The binder covered a mostly helical surface of an Hpt domain-containing protein from Chitinophagaceae. Methionine, isoleucine and tyrosine side chains formed a nonpolar patch there, bordered by acidic residues and by a polar stretch of histidine, lysine and serines. All structures were modelled, so every effect on binding described here is a prediction, not a measurement.

Target sequence: MKNLNTHTPPFIVAPARELYDLSMLEEMDDAEYLHEMLAILLREAPKDLKEMKEALLVGNIDLVCQKAHKLKSSAGIIQAEKLVTIVDDIEVMGKNGATFNQLLCFIDNAALEYSCIEKALKIHLPELK

Starting binder sequence: MRSALREAERALLRYFERFARRVKAKRRNGGKISRRALQQFFQFLYFLFGEDEGEKGISRDEARRRWDRLLDSD

Folding the sequences together gives this model.
Amino acid sequence: MKNLNTHTPPFIVAPARELYDLSMLEEMDDAEYLHEMLAILLREAPKDLKEMKEALLVGNIDLVCQKAHKLKSSAGIIQAEKLVTIVDDIEVMGKNGATFNQLLCFIDNAALEYSCIEKALKIHLPELK
Amino acid sequence: MRSALREAERALLRYFERFARRVKAKRRNGGKISRRALQQFFQFLYFLFGEDEGEKGISRDEARRRWDRLLDSD
């Protein structure tokens, strides 16, 4: 029988949801490469989100799915799992005939999640513009 | 349009070459790059440069073959 100290119940601490994880980029062990890839992502992801919403507004669902797939690839290199899930859902929903309001809701959620990621990245790596 | 597609393809291949040089340098120093990372970097670069609004410069299969060749070359 093991001696147990049970004066307090176990803490249940929900870990803060991580917005991104740079460990995949860090596998290259090359700071110049990491900054270059992040700069490209920060330039392109807002354009993808804007074009995705514009595509929805004109009913071009194929383009919505195409931009969602591109953004999913970008989110993957920084392991932004929540953003990956949202944009994967957009792509699946678009292929399965989701309504305008369903797609708009998810696109807006993707934009909000991305904005949190962008803010966190710029604070952590201030040389990014 | 043909000029823009050639420029996008050249940019893609330049990024592939730069990536491959970094991977080879890391391997020479005894390091490794995971299969997951290699796949994610390919996908990121390909969808960034290799696909456009209904015109494609280089197919995904051809881009993948060039990527694989660059990573395997001496």

The 74-residue minibinder met this surface with its first two helices and the loop between them. Helix 1 lay against target Met28, Tyr33 and Glu36, the loop met target Glu27, and helix 2 stretched from target Met24 past Met37 and Ile40 to Lys70.

## Trial 1: Position 44

Phe44→Tyr, in binder helix 2, was expected to reduce affinity. Phenylalanine had nestled among target Met37, Ile40, Ser74 and Ile77. Tyrosine added a hydrogen bond to the Met37 backbone but lost Ile40, and helix 1 lost some packing too. Burying a hydroxyl means stripping away its water, and the new bond may not have repaid that cost.

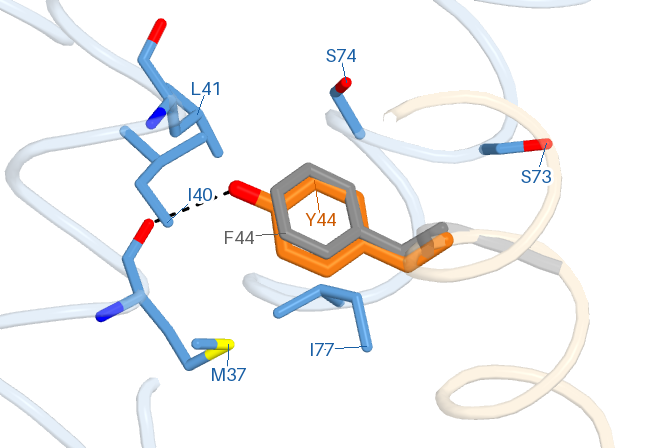
Phe44→Tyr, with the old side chain in gray, the new one in orange, and target residues including Met37, Ile40 and Ile77 in blue. Here and below, any dashes link polar atoms that lie close in one sampled model; some don't hold up in repeat predictions, and the text doesn't count them.

## Trial 2: Position 41

Predicted affinity was essentially unchanged by Phe41→Leu in helix 2. The ring had touched target Met24, Leu25, Met28 and Tyr33, whereas leucine leaned on Met37. Binder Phe19 also traded target Met28 for Glu36 and Met37, so repacking may have compensated for the smaller side chain. The mutation was not kept.

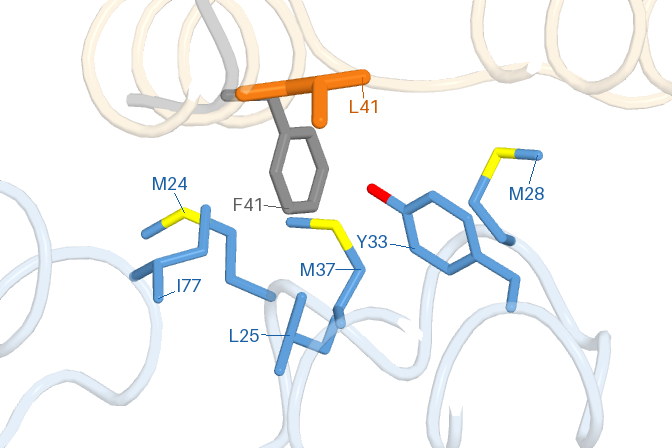
Phe41→Leu among target Met24, Leu25, Met28, Tyr33 and Met37.

## Trial 3: Position 37

With Ala37→Asn in helix 2, reduced affinity was expected. Alanine had rested on target Met24, and asparagine added hydrogen bonds to that residue's backbone and to target Glu27. However, binder Arg36, Gln40 and Phe47 lost their packing against target Met24, Gly76 and Lys70, respectively. The larger side chain may have disturbed the seating of the helix.

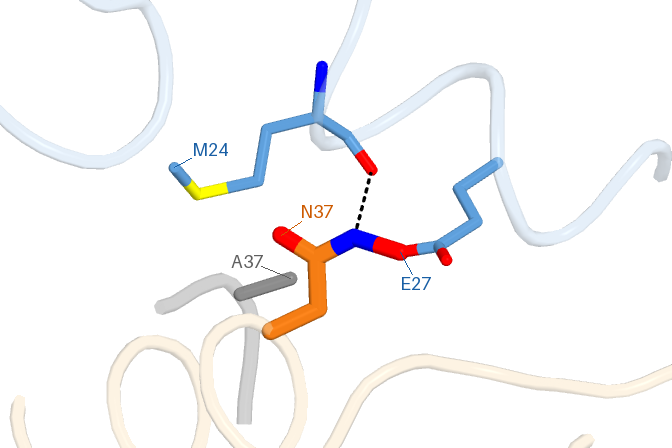
Ala37→Asn beside target Met24 and Glu27.

## Trial 4: Position 19

In helix 1, Phe19→Arg was expected to reduce affinity sharply. The phenylalanine had lain against target Met28 and Tyr33, and the mutant could not be placed reliably on the target. A charged group was plausibly a poor match for this nonpolar patch.

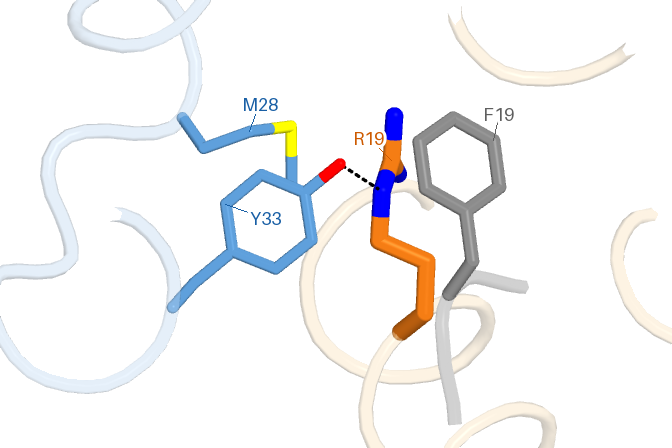
Phe19→Arg with target Met28 and Tyr33.

## Trial 5: Position 34

A large reduction in affinity was expected from Ser34→Asp, in the loop before helix 2. Serine had hydrogen-bonded to target Glu27 through both its backbone and its side chain. Aspartate only grazed Glu27, and the binder shifted, losing contacts with target Met24, Tyr33 and Ile40. Repulsion between the two carboxylates was a likely cause.

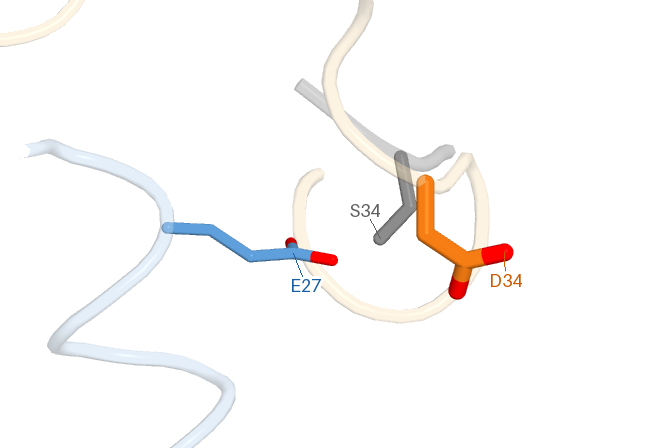
Ser34→Asp next to target Glu27.

## Trial 6: Positions 44 and 45

Phe44→Leu + Leu45→Ser, both in helix 2, were together expected to reduce affinity greatly. Binder Phe44 had sat among target Met37, Ile40, Ser74 and Ile77, while binder Leu45 had only brushed Met37. No dependable binding mode emerged for the mutant. Both mutations removed nonpolar surface, and this trial alone could not divide the blame.

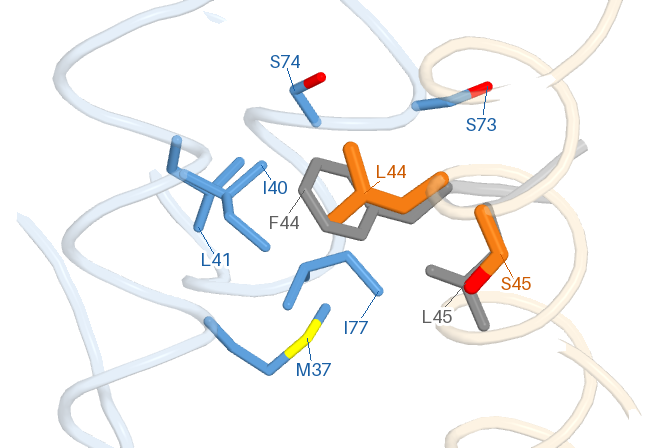
Phe44→Leu + Leu45→Ser near target Met37, Ile40, Ser74 and Ile77.

## Trial 7: Position 44 alone

By itself, Phe44→Leu was also expected to reduce affinity greatly. The binder again lacked a reliable placement, so this mutation was sufficient to account for the previous result. Since tyrosine had been less damaging, the site between target Met37 and Ile77 appeared to prefer an aromatic ring, ideally without a hydroxyl.

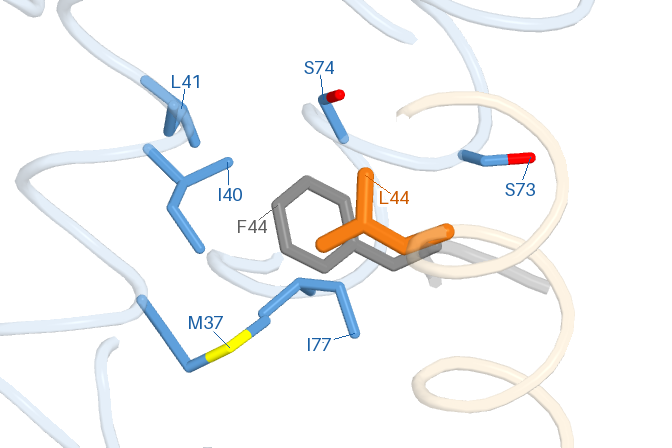
Phe44→Leu with target Met37, Ile40, Ser74 and Ile77.

## Trial 8: Position 22

Arg22→Leu, in helix 1, was expected to enhance affinity. Arginine had lain across target Met28 and Tyr33 and formed a salt bridge with Asp30. Leucine gave up the bridge but touched all three, while binder Arg18 gained contact with target Tyr33 and binder Lys26 with target Asp29. Some neighboring packing was lost, yet a compact nonpolar side chain apparently suited this spot better than a long charged one. This design replaced the starting binder as the running best.

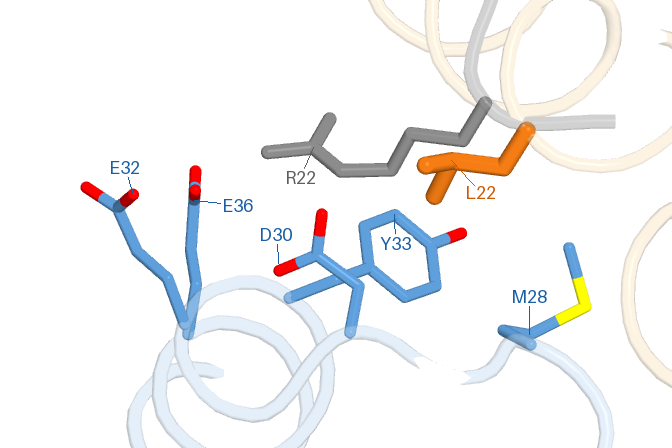
Arg22→Leu facing target Met28, Asp30 and Tyr33.

## Trial 9: Positions 32 and 33

Against the new running best, the loop mutations Lys32→His + Ile33→Asn were expected to reduce affinity substantially. Lysine had scarcely reached target Glu27, and histidine made no lasting contact. Asparagine exchanged isoleucine's packing against Glu27 for a hydrogen bond to its backbone, and binder Lys26 lost target Asp29. The missing nonpolar contact may have mattered, but neither mutation was tested alone.

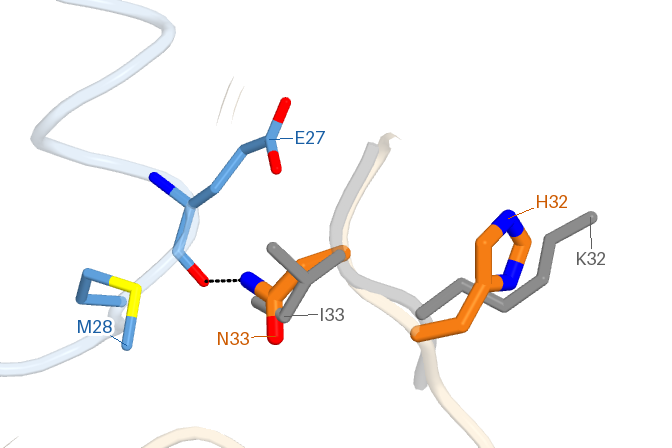
Lys32→His + Ile33→Asn beside target Glu27 and Met28.

## Trial 10: Position 53

No appreciable change in affinity was expected from Glu53→Asp, in the loop after helix 2. Glutamate had skimmed target Gln66, and aspartate made similarly faint contact with Leu63, Gln66 and Lys67. Shortening a peripheral side chain while keeping its charge seemed to matter little, and the running best stood.

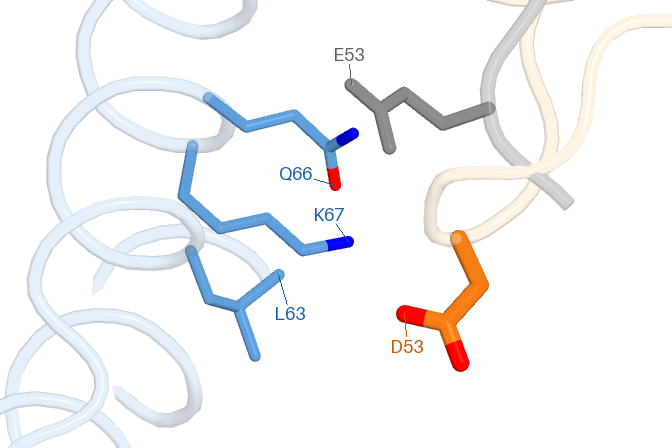
Glu53→Asp near target Leu63, Gln66 and Lys67, with the old binder laid onto the new pose.

## Trial 11: Position 22 again

Leu22→Phe was expected to reduce affinity markedly. Leucine had touched target Met28, Asp30 and Tyr33, but the ring settled against Glu27 and Met28. Binder Lys26 gained a salt bridge to target Glu27, yet lost its hydrogen bond to that residue's backbone and its contact with target Asp29. Taken with arginine, this suggested that position 22 needed a suitable size and shape as well as nonpolar character.

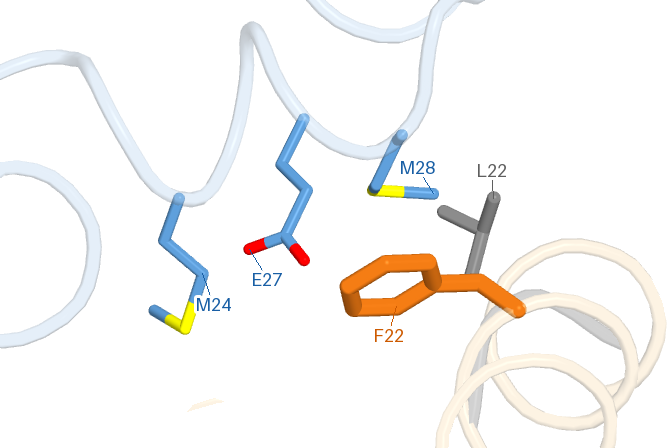
Leu22→Phe with target Met24, Glu27 and Met28, the old binder superposed on the new pose.

## Trial 12: Positions 41 and 51

Reduced affinity was expected for Phe41→Ala + Glu51→Gly, in helix 2 and the following loop. In the running best, the ring had contacted target Leu25, Met28, Tyr33 and Ile77, whereas alanine hardly reached the target. Glycine removed only a marginal contact with target Gln66. Because leucine had been tolerated at position 41, too little nonpolar bulk was a plausible cause, although a more flexible loop could have contributed.

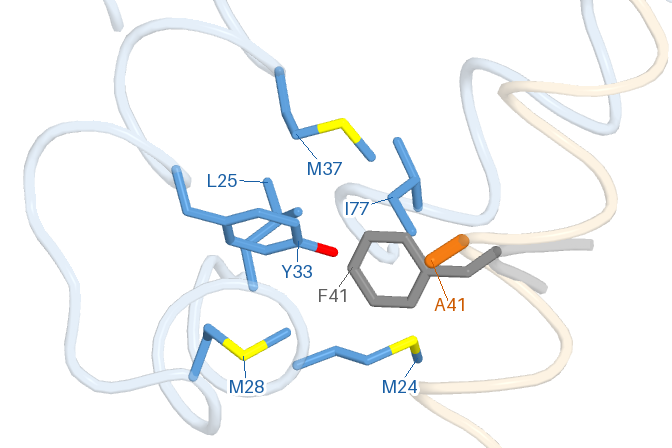
Phe41→Ala among target Leu25, Met28, Tyr33, Met37 and Ile77.

## Trial 13: Position 73

Near the binder's C terminus, Ser73→Pro left predicted affinity about the same. Neither residue engaged the target consistently, which probably explained why proline's rigidity made no difference. It was not carried forward.

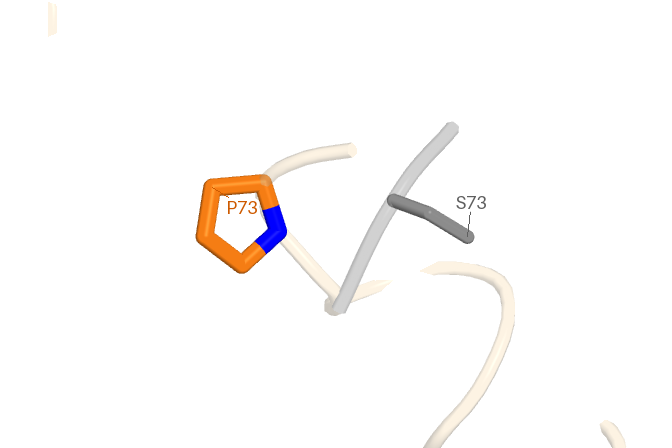
Binder Ser73→Pro, with no target residue close enough to be drawn.

## Trial 14: Positions 45 and 48

In helix 2, Leu45→Phe + Leu48→Gln were jointly expected to enhance affinity. Where Leu45 had only brushed target Met37, phenylalanine pressed against both Met37 and Tyr33. Binder Leu48 had rested on target Ile40 and Glu44, while glutamine lay along target Lys70 and hydrogen-bonded to target Ser73 and Ser74. A ring on the nonpolar patch and an amide beside the serines both made chemical sense, but their contributions were not separated. Both joined the running best.

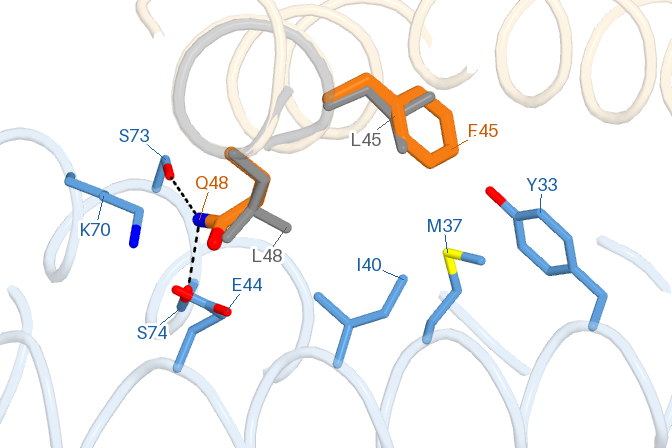
Leu45→Phe + Leu48→Gln with target Tyr33, Met37, Lys70, Ser73 and Ser74.

## Trial 15: Position 29

Affinity was expected to hold steady with Asn29→Arg in helix 1. Asparagine had no persistent partner on the target, and arginine formed a salt bridge with target Asp29. Meanwhile, the bridge between binder Arg36 and target Glu81 disappeared, possibly offsetting any gain. The mutation was left out.

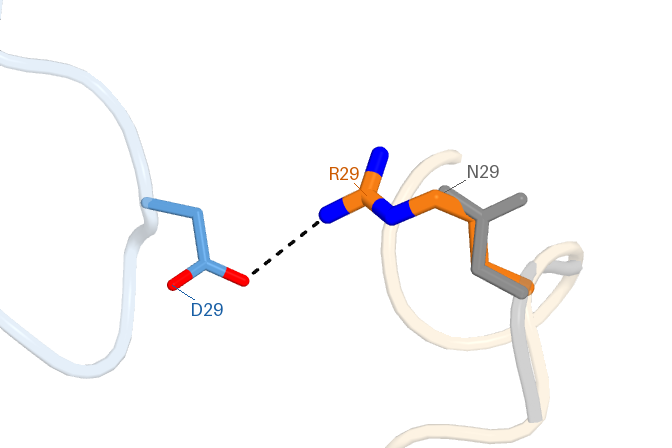
Binder Asn29→Arg opposite target Asp29.

## Trial 16: Position 61

Asp61→Ala, in helix 3, was predicted to be neutral for affinity. Neither side chain held a contact with the target, so the lost charge had no evident role at the interface. The running best kept its aspartate.

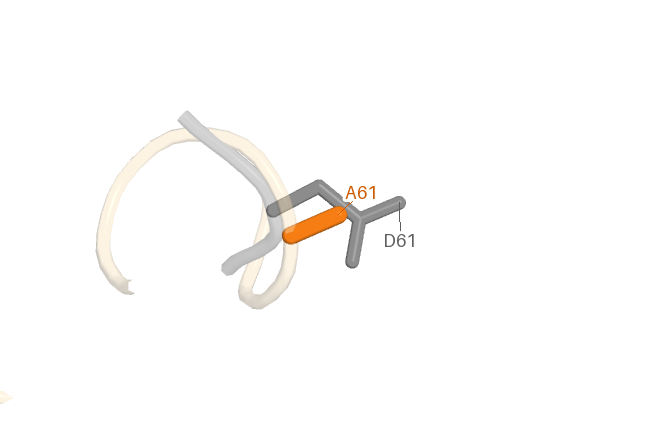
Asp61→Ala, with no target residue within drawing distance.

## The resulting design

The best design overall came from trial 14. It carried Arg22→Leu + Leu45→Phe + Leu48→Gln, which together were expected to enhance affinity over the starting binder, and its interface was modelled with confidence.

Final binder sequence: MRSALREAERALLRYFERFARLVKAKRRNGGKISRRALQQFFQFFYFQFGEDEGEKGISRDEARRRWDRLLDSD

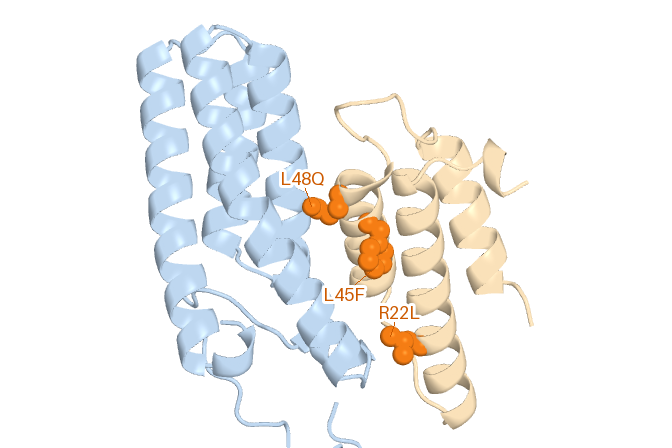
The whole final complex, with the target in pale blue, the binder in pale orange, and the side chains that differ from the start as orange spheres.

The predictions favored a nonpolar center over target Met28, Tyr33, Met37, Ile40 and Ile77. On the binder, this meant phenylalanine at positions 19 and 44, a sizeable hydrophobic residue such as phenylalanine or leucine at 41, leucine at 22 and a small alanine at 37. Phe45 and Gln48 were favored as a pair, extending the packing and adding hydrogen bonds to the target's serines. At the acidic rim, the preferred binder loop kept Lys32 and Ile33, with Ser34 hydrogen-bonded to target Glu27. Binder Tyr15, Arg18, Lys26, Arg36, Gln40 and Phe47 also lined the interface but were never varied.

The predictions argued against arginine at binder position 19, phenylalanine at 22, aspartate at 34, asparagine at 37, and tyrosine or leucine at 44. An extra hydrogen bond or salt bridge did not by itself ensure higher predicted affinity, and the mutations at or beyond the edge of the interface, at positions 29, 53, 61 and 73, offered no predicted gain.